Engineer: I'm starting from a nanobody against a SinR family protein from Acinetobacter. Residues are numbered straight along each chain.

Target sequence: MMKRRYIICLQNLTEEHNNKLREFFKSNGLGWWHWVGDTWFVTDSSDKFSAGDIRNKVKEIVPGERFVVVEINEKSDTWAGVTTNDPEKKMFSWFKKVWKK

Starting design: QVQLQESGGGLVQAGGSLRLSCAASGSTISRYDMGWYRQAPGKQRELVAVIVGEGINYADSVKGRFTISRDNAKNTVYLQMDSLRPEDTAVYYCNATPKYGSSEEYWGQGTQVTVSS

Structure prediction before any mutation:
């Protein structure tokens, strides 16, 4: 299986949030790296999770916060995010129109 | 850095109980999320139970029968195994993952549990 690699850009994390994120990662065999602020690098060696799957779970853990999940690999990338206070849906417009190119 | 040694395995009849212990040295278990995994012959190692912060998760196959606990003063993690079944036969491994930095895993050498019918 090919290892999938994600960057999760989060903010305003508490110790309880960090515990729940690690619980999700450990229970699902996901590797993680958390040295810089509230940003996590995550690996999935079992090819079980898309960026959207991770975004959905993280949304449950950290409700009401903005964040983005970005997948990086040799051939392609994917992303999924949650926004707040963005009624015109501008936060991810650049990702859809510019980043993927 | 942390070193883990399991004990308490053995042969037991179906319906019986065992208590596994995982003694840690070289570091305090309070710095780690602790867990138990198992590997039956010809199968991949699978999660049995984990303690992450105050949260505890069990594999569906052991819920209600197994209980994970920790004793920080003794630097030891336990797995109480009740209502044992032949399907629980495996080598049981203690696991530690740091709470901070990166998810480097530390493993014990394992203890055999054999459940006879």
């Amino acid at each position: 299986m090919m290892k999938r690699r994600y960057i999760i850009c989060l903010q305003n994390l508490t110790e309880e949030h960090n515990n729940k994120l690690r619980e999700f990662f450990k229970s699902n065999g996901l590797g993680w790296w958390h040295w810089v602020g509230d940003t996590w690098f995550v690996t999935d060696s079992s090819d079980k999770f898309s960026a959207g799957d991770i975004r959905n779970k993280v949304k449950e853990i950290v409700p009401g916060e903005r964040f983005v999940v970005v997948e990086i690999n040799e051939k392609s990338d994917t992303w999924a995010g949650v926004t707040t206070n963005d009624p015109e849906k501008k936060m991810f417009s650049w990702f859809k129109k510019v980043w993927k190119k | 850095q942390v070193q883990l040694q399991e004990s308490g395995g053995g042969l037991v009849q179906a319906g019986g109980s065992l208590r596994l212990s995982c003694a840690a040295s070289g570091s305090t278990i309070s710095r780690y999320d602790m867990g138990w995994y198992r590997q039956a012959p010809g199968k991949q190692r699978e999660l049995v139970a984990v303690i992450v912060g105050e949260g505890i998760n069990y594999a569906d196959s052991v819920k209600g029968r197994f209980t994970i606990s920790r004793d920080n003063a003794k630097n030891t993690v336990y797995l109480q195994m009740d209502s044992l079944r032949p399907e629980d036969t495996a080598v049981y491994y203690c696991n530690a993952t740091p709470k901070y930095g990166s998810s480097e895993e530390y493993w014990g050498q394992g203890t055999q549990v054999t459940v006879s019918s």

How does this design sit?

Analyst: Its three binding loops cover two target helices and a tryptophan-rich strand and loop. In the first loop, Asp33 forms a salt bridge with target Arg22. In the second, Val50 lies against Lys26, Val52 against Asn19, Arg22 and Glu23, and Asn57 hydrogen-bonds to Glu23 and Ser27. In the third, Asn95 and Thr97 hydrogen-bond to Lys26, while residues 101 to 103 run along Trp32, His34 and Trp35. Structures and outcomes here are all computed predictions of interface quality, with no experiment behind them.

Engineer: How would predicted binding shift with serine in place of Pro98, isoleucine in place of Tyr100 and aspartate in place of Glu104?

Analyst: Pro98 and Tyr100 only graze the target, near Arg22 and Trp32 and near Glu15 and Trp32 respectively. Glu104 has no steady contact. Binding would probably weaken, by a large margin, so the parent sequence stays. The model gives no reliable placement for the new side chains. Such light contacts don't explain so large a drop, and the three edits can't be separated.

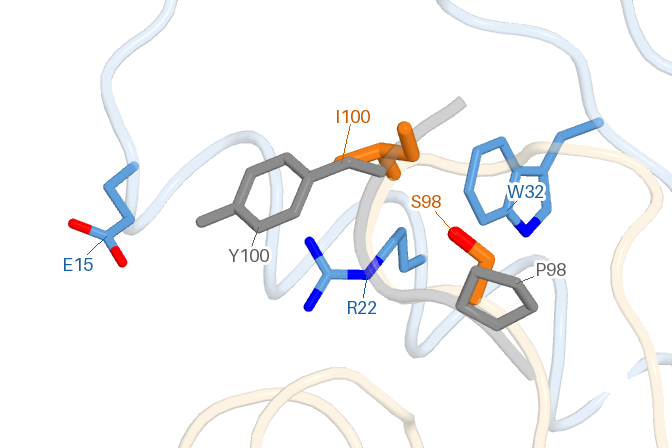
Isoleucine in place of Tyr100 and serine in place of Pro98, laid onto the earlier pose near target Glu15, Arg22 and Trp32 (old side chains gray, new ones orange, target blue). Throughout, dashed lines are the polar contacts of just the one model drawn; the text follows the consensus of the predictions, so the two can differ.

Engineer: Explain what tyrosine in place of Asp33 does.

Analyst: Asp33 holds the salt bridge to Arg22. The edit is predicted to impair binding severely, and the parent sequence stays. The new contacts can't be read with confidence, but tyrosine has no negative charge to offer Arg22, which is the likely reason.

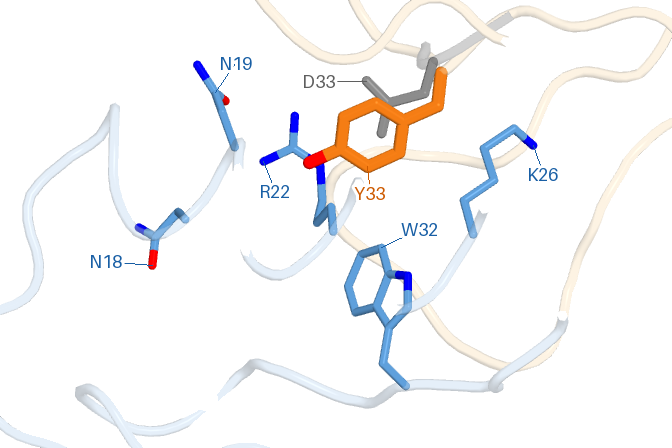
Tyrosine in place of Asp33, laid onto the earlier pose, with target Asn18, Asn19, Arg22, Lys26 and Trp32.

Engineer: With phenylalanine in place of Ser102, does the binder attach better than before?

Analyst: Ser102 hydrogen-bonds to Trp35. The prediction is no, about as before, and the parent sequence stays. Phe102 rests on Trp33 instead, and the backbone of Gly101 gains a hydrogen bond to Trp35. Aromatic contact probably makes up for the lost polar one.

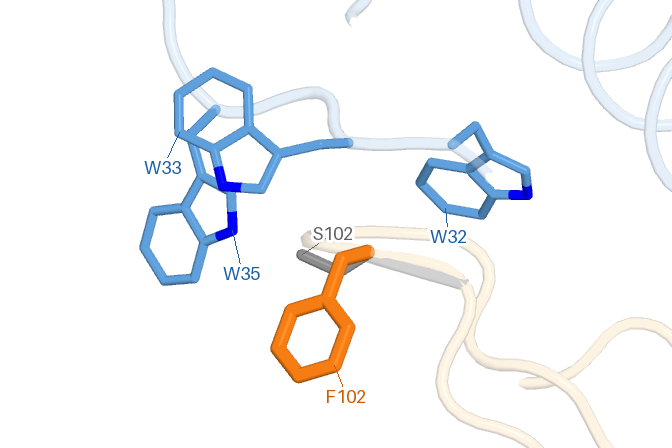
Phenylalanine in place of Ser102, with target Trp32, Trp33 and Trp35.

Engineer: Estimate whether arginine in place of Gly101 improves, impairs or maintains binding.

Analyst: Gly101 pairs backbone to backbone with His34. The edit likely impairs binding, and heavily, so the parent sequence stays. No dependable pose shows where the arginine goes. One inference is that a charged side chain is poorly matched to the tryptophans nearby.

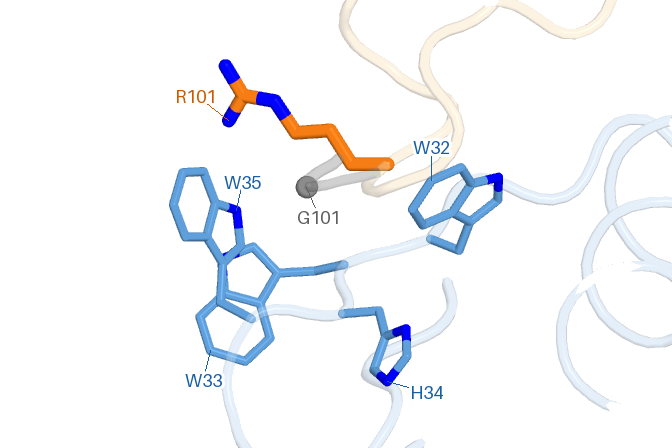
Arginine in place of Gly101, laid onto the earlier pose, with target Trp32, Trp33, His34 and Trp35.

Engineer: For the design with tyrosine in place of Lys99 and threonine in place of Ser103, which way does binding move?

Analyst: Lys99 lies along Arg22. Ser103 touches Gly31 and Trp32, pairs with Trp32 through its backbone, and uses its side chain to hydrogen-bond to Trp32's backbone. The predicted direction is downward, a plain loss, and the parent sequence stays. The new contacts are uncertain. Threonine keeps the hydroxyl but adds bulk, which may crowd this close fit; the edit at 99 could equally be responsible.

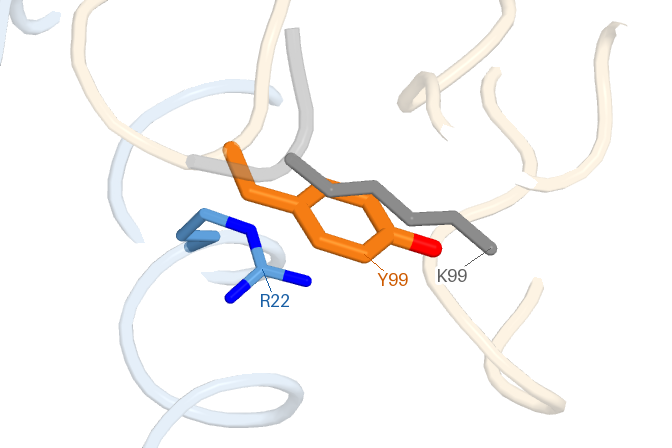
Tyrosine in place of Lys99, with target Arg22.

Engineer: How would binding shift with isoleucine in place of Gly53 and aspartate in place of Ser102?

Analyst: Gly53 lightly touches Asn19 and Arg22, and Ser102 hydrogen-bonds to Trp35. Binding would probably weaken greatly, leaving the parent sequence in place. The model doesn't settle on a pose. Aspartate puts a charge among tryptophans, a plausible cause, but the pair can't be untangled.

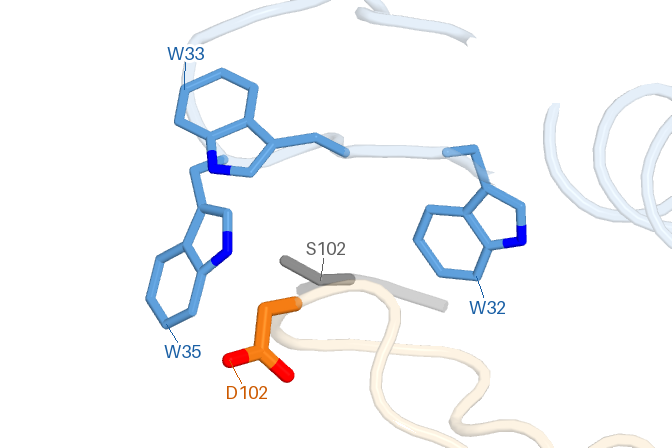
Aspartate in place of Ser102, laid onto the earlier pose, with target Trp32, Trp33 and Trp35.

Engineer: Explain what leucine does in place of both Val52 and Asn57.

Analyst: Val52 sits against Asn19, Arg22 and Glu23. Asn57 hydrogen-bonds to Glu23 and Ser27. Together the edits are predicted to impair binding plainly, though not drastically, and the parent sequence stays. The new arrangement is unclear, but a leucine side chain can't replace Asn57's hydrogen bonds, which probably matters.

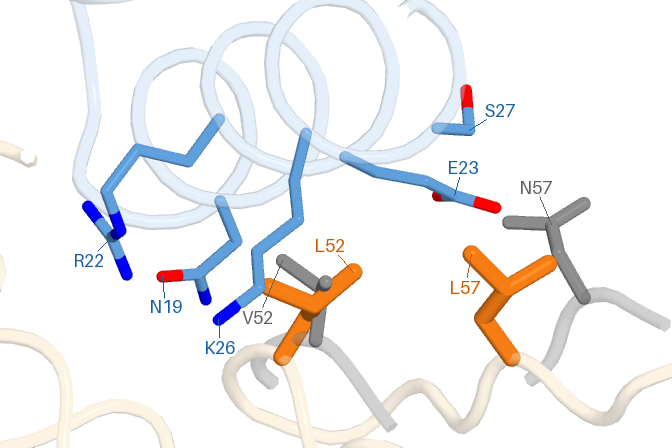
Leucine in place of Val52 and Asn57, with target Asn19, Arg22, Glu23, Lys26 and Ser27.

Engineer: Does the binder attach better with arginine in place of Val52 and methionine in place of Ser102?

Analyst: Val52 has the same three helix neighbors as before, and Ser102 its hydrogen bond to Trp35. The prediction is no, it attaches far less well, and the parent sequence stays. No trustworthy pose is available. Arginine at 52 would bring positive charge toward Arg22, so repulsion is a reasonable guess, with methionine's share unknown.

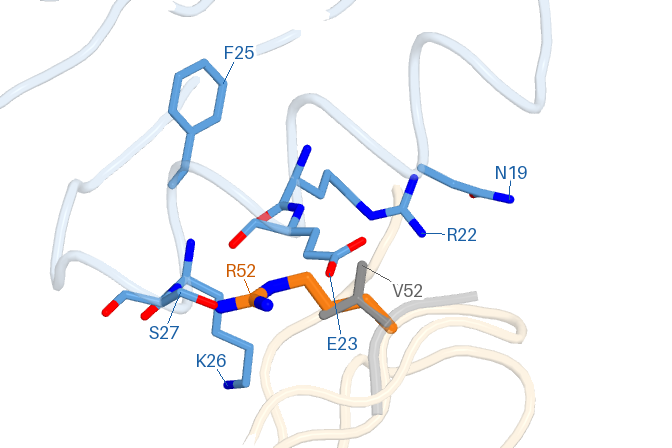
Arginine in place of Val52, laid onto the earlier pose, with target Asn19, Arg22, Glu23, Phe25, Lys26 and Ser27.

Engineer: Estimate the effect of tyrosine in place of Gly55 with phenylalanine in place of Gly101.

Analyst: Gly55 has no steady contact, and Gly101 has its backbone pairing with His34. The pair likely improves binding, a plain gain, and becomes the parent sequence. Tyr55 hydrogen-bonds to Glu16 and lies over Glu16, Asn19, Lys20 and Glu23. Phe101 sits against Trp33 and Trp35. Glu54 also gains a hydrogen bond to Asn19, while Ser102 and Ser103 give up some contacts. The likely reason is added aromatic surface, though neither edit is tested alone.

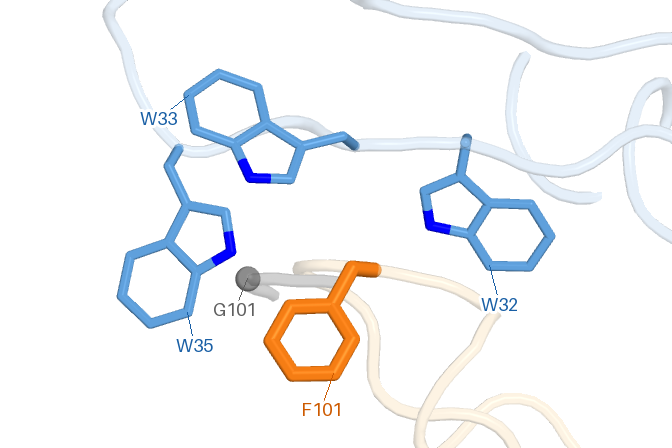
Phenylalanine in place of Gly101, with the old binder laid onto the new pose and target Trp32, Trp33 and Trp35.

Engineer: On that parent, which way does binding move with threonine in place of Gly35 and aspartate in place of Gly53?

Analyst: Both glycines make only slight contact, Gly35 with Lys26 and Gly53 with Asn19. The predicted direction is steeply downward, and the parent sequence stays. The new contacts can't be trusted. Side chains may not fit where glycine had none, but the contacts don't establish that.

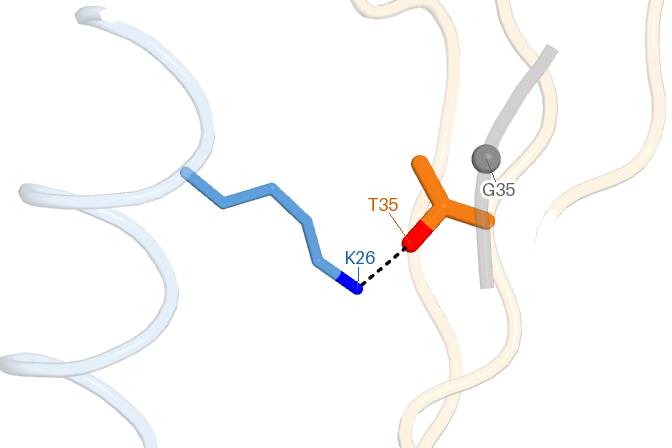
Threonine in place of Gly35, with target Lys26.

Engineer: How would binding shift with arginine in place of Tyr55?

Analyst: Tyr55 has its hydrogen bond to Glu16 and its broad contact with Glu16, Asn19, Lys20 and Glu23. Binding would probably weaken greatly, and the parent sequence stays. The pose is unreliable. Arginine might seem suited to the two glutamates, so losing the aromatic ring probably costs more than the charge returns.

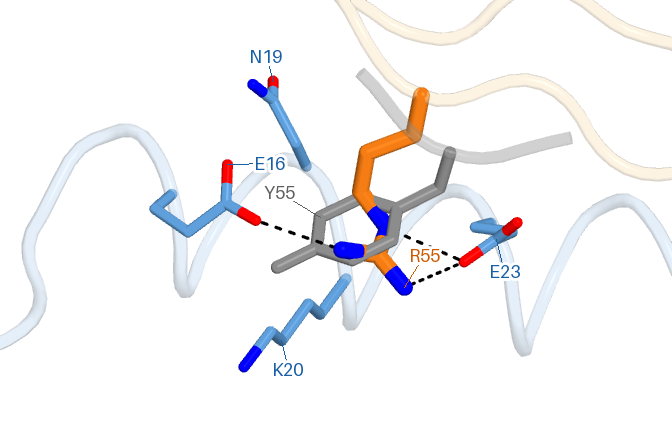
Arginine in place of Tyr55, with target Glu16, Asn19, Lys20 and Glu23.

Engineer: Explain what glutamate in place of Val50 and glutamine in place of Tyr55 do together.

Analyst: Val50 rests on Lys26, and Tyr55 covers the helix as before. The pair is predicted to impair binding severely, so the parent sequence stays. No clear pose emerges. Losing the ring at 55 is again the likelier cause, since glutamate's charge is opposite to that of Lys26, but the edits aren't separated.

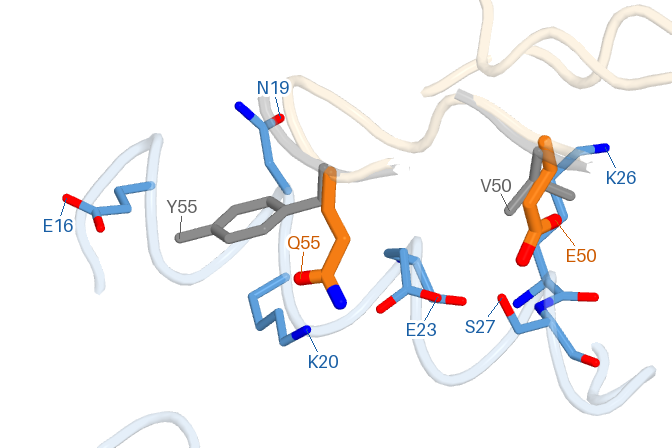
Glutamine in place of Tyr55 and glutamate in place of Val50, laid onto the earlier pose, with target Glu16, Asn19, Lys20, Glu23, Lys26 and Ser27.

Engineer: Does the binder attach better with glutamate in place of Tyr100?

Analyst: Tyr100 pairs with His34 through its backbone and touches Trp35. The prediction is yes, plainly better, and this becomes the parent sequence. Glu100 keeps both contacts, so the contacts don't explain the gain. As a lone edit, though, it earns the credit.

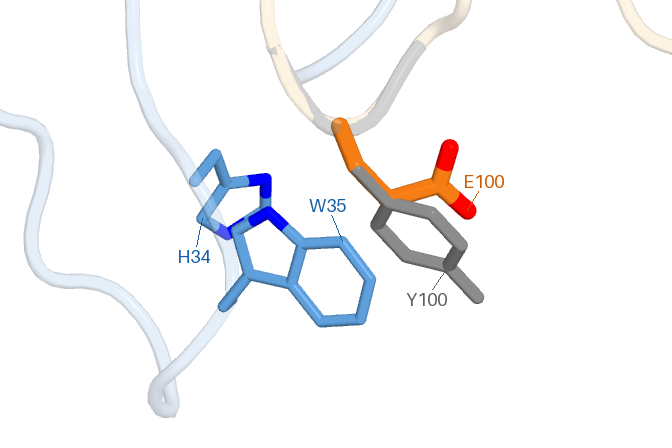
Glutamate in place of Tyr100, with target His34 and Trp35.

Engineer: Estimate the effect of glutamate in place of Asn95 and lysine in place of Thr97.

Analyst: Both residues hydrogen-bond to Lys26, and Thr97 also lies on Trp32. The pair likely impairs binding, by a large margin, and the parent sequence stays. Glu95 does form a salt bridge with Lys26, but Lys97 sets a second positive charge beside it. That repulsion is the probable fault, though the two edits aren't isolated.

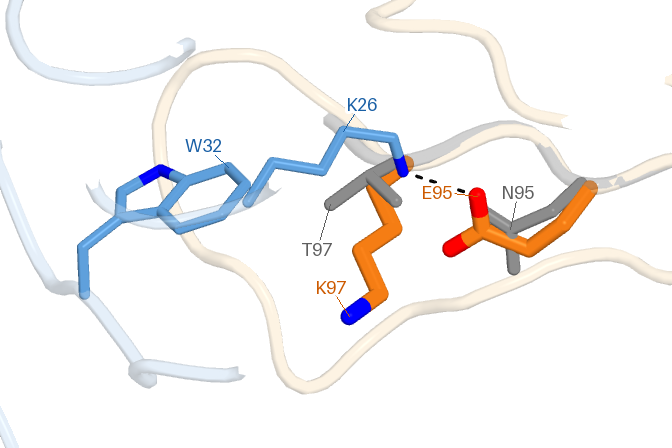
Lysine in place of Thr97 and glutamate in place of Asn95, with target Lys26 and Trp32.

Engineer: Which way does binding move with arginine in place of Tyr55 again, now with isoleucine in place of Pro98?

Analyst: Tyr55 now covers Asn19, Lys20 and Glu23, and Pro98 grazes Trp32. The predicted direction is sharply downward, and the parent sequence stays. Here the pose is readable: Arg55 forms salt bridges with Glu16 and Glu23 but sits near the like charge of Lys20, and Glu54 loses its hydrogen bond to Asn19. Ile98 changes little. The lost ring remains the likeliest reason, as arginine alone at 55 also fares badly.

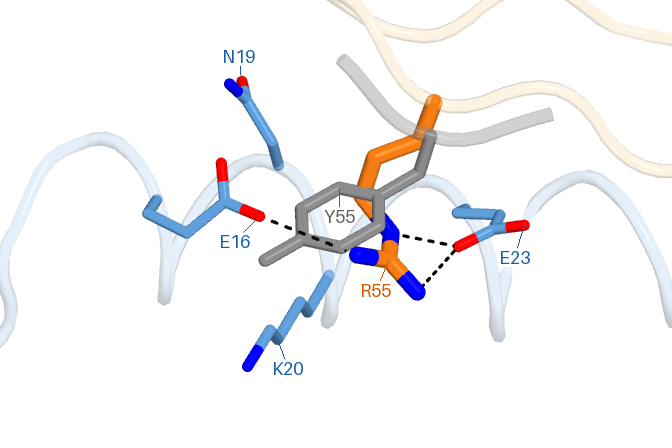
Arginine in place of Tyr55, with target Glu16, Asn19, Lys20 and Glu23.

Engineer: How would binding shift with leucine in place of Val50, serine in place of Pro98 and phenylalanine in place of Glu104?

Analyst: Val50 rests on Lys26, Pro98 grazes Trp32, and Glu104 has no steady contact. Binding would probably strengthen, a plain gain, and this becomes the parent sequence. Leu50 reaches Ser27 as well as Lys26. Ser98 still only grazes Trp32, and Phe104 touches nothing steadily. Asn95 loses its hydrogen bond to Lys26, while Thr97 gains contact there. Leucine's extra size may help, but the credit is shared.

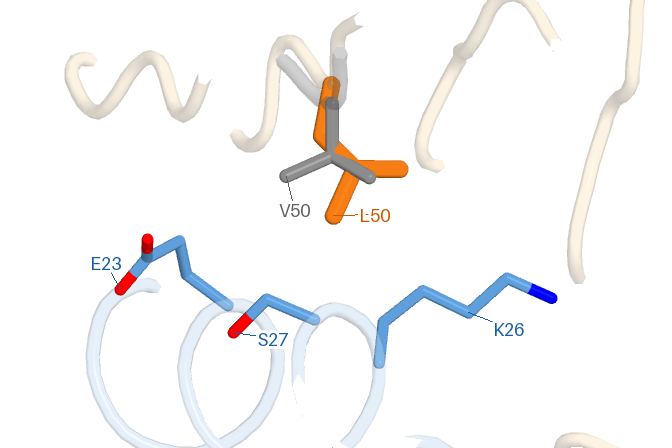
Leucine in place of Val50, with target Glu23, Lys26 and Ser27.

Engineer: Explain what threonine in place of Asp33, isoleucine in place of Val52 and arginine in place of Ser102 do.

Analyst: Asp33 has its salt bridge to Arg22, and Val52 its contacts with Asn19, Arg22 and Glu23. Ser102 now sits against Gly31 and Trp32, hydrogen-bonding to Trp32's backbone. The trio is predicted to impair binding severely, and the parent sequence stays. The pose is unreliable. Losing the negative charge at 33 is a likely contributor, as with tyrosine there, but the shares are unknown.

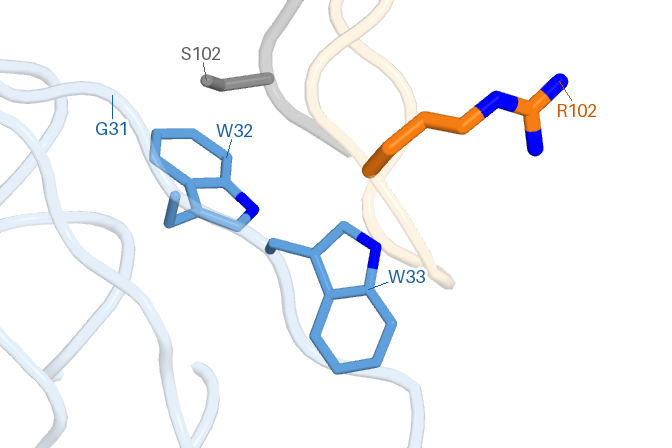
Arginine in place of Ser102, laid onto the earlier pose, with target Gly31, Trp32 and Trp33.

Engineer: Which design stands as the best overall?

Analyst: The one carrying Leu50, Tyr55, Ser98, Glu100, Phe101 and Phe104, predicted to bind far better than the starting design.

Best design: QVQLQESGGGLVQAGGSLRLSCAASGSTISRYDMGWYRQAPGKQRELVALIVGEYINYADSVKGRFTISRDNAKNTVYLQMDSLRPEDTAVYYCNATSKEFSSFEYWGQGTQVTVSS

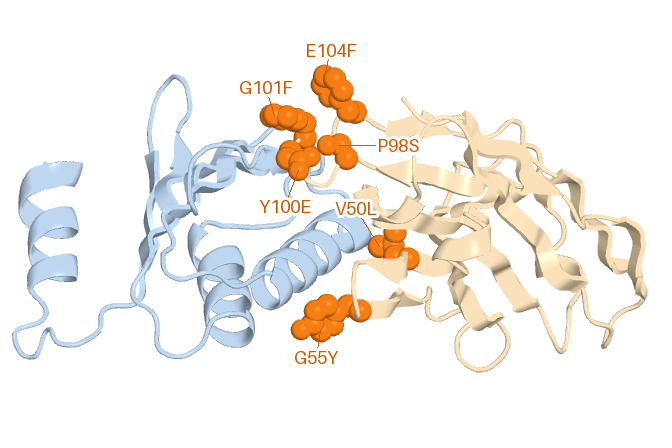
The whole final complex, target pale blue and binder pale orange, with side chains that differ from the start as orange spheres.

Engineer: What does this target want from a binder?

Analyst: The predictions favor matching each patch's chemistry. Facing Arg22, keep a negative charge at 33; both replacements without one fare badly, though only tyrosine is tested alone. Along the helix, favor an aromatic at 55, since arginine fails there even with salt bridges. Keep valine at 52, where leucine, isoleucine and arginine all appear only in losing combinations. Leucine at 50 and asparagine at 57 look suitable, with less certainty.

Near Lys26, avoid adding positive charge at 97. Against Trp33 and Trp35, phenylalanine at 101 looks favorable and arginine does not. Glutamate at 100 helps for reasons the contacts don't show. At 102, serine is the safe choice: phenylalanine is neutral in the starting design, while aspartate, methionine and arginine occur only in losing combinations. Leave the glycines at 35 and 53 alone, with the caution that neither is tested singly.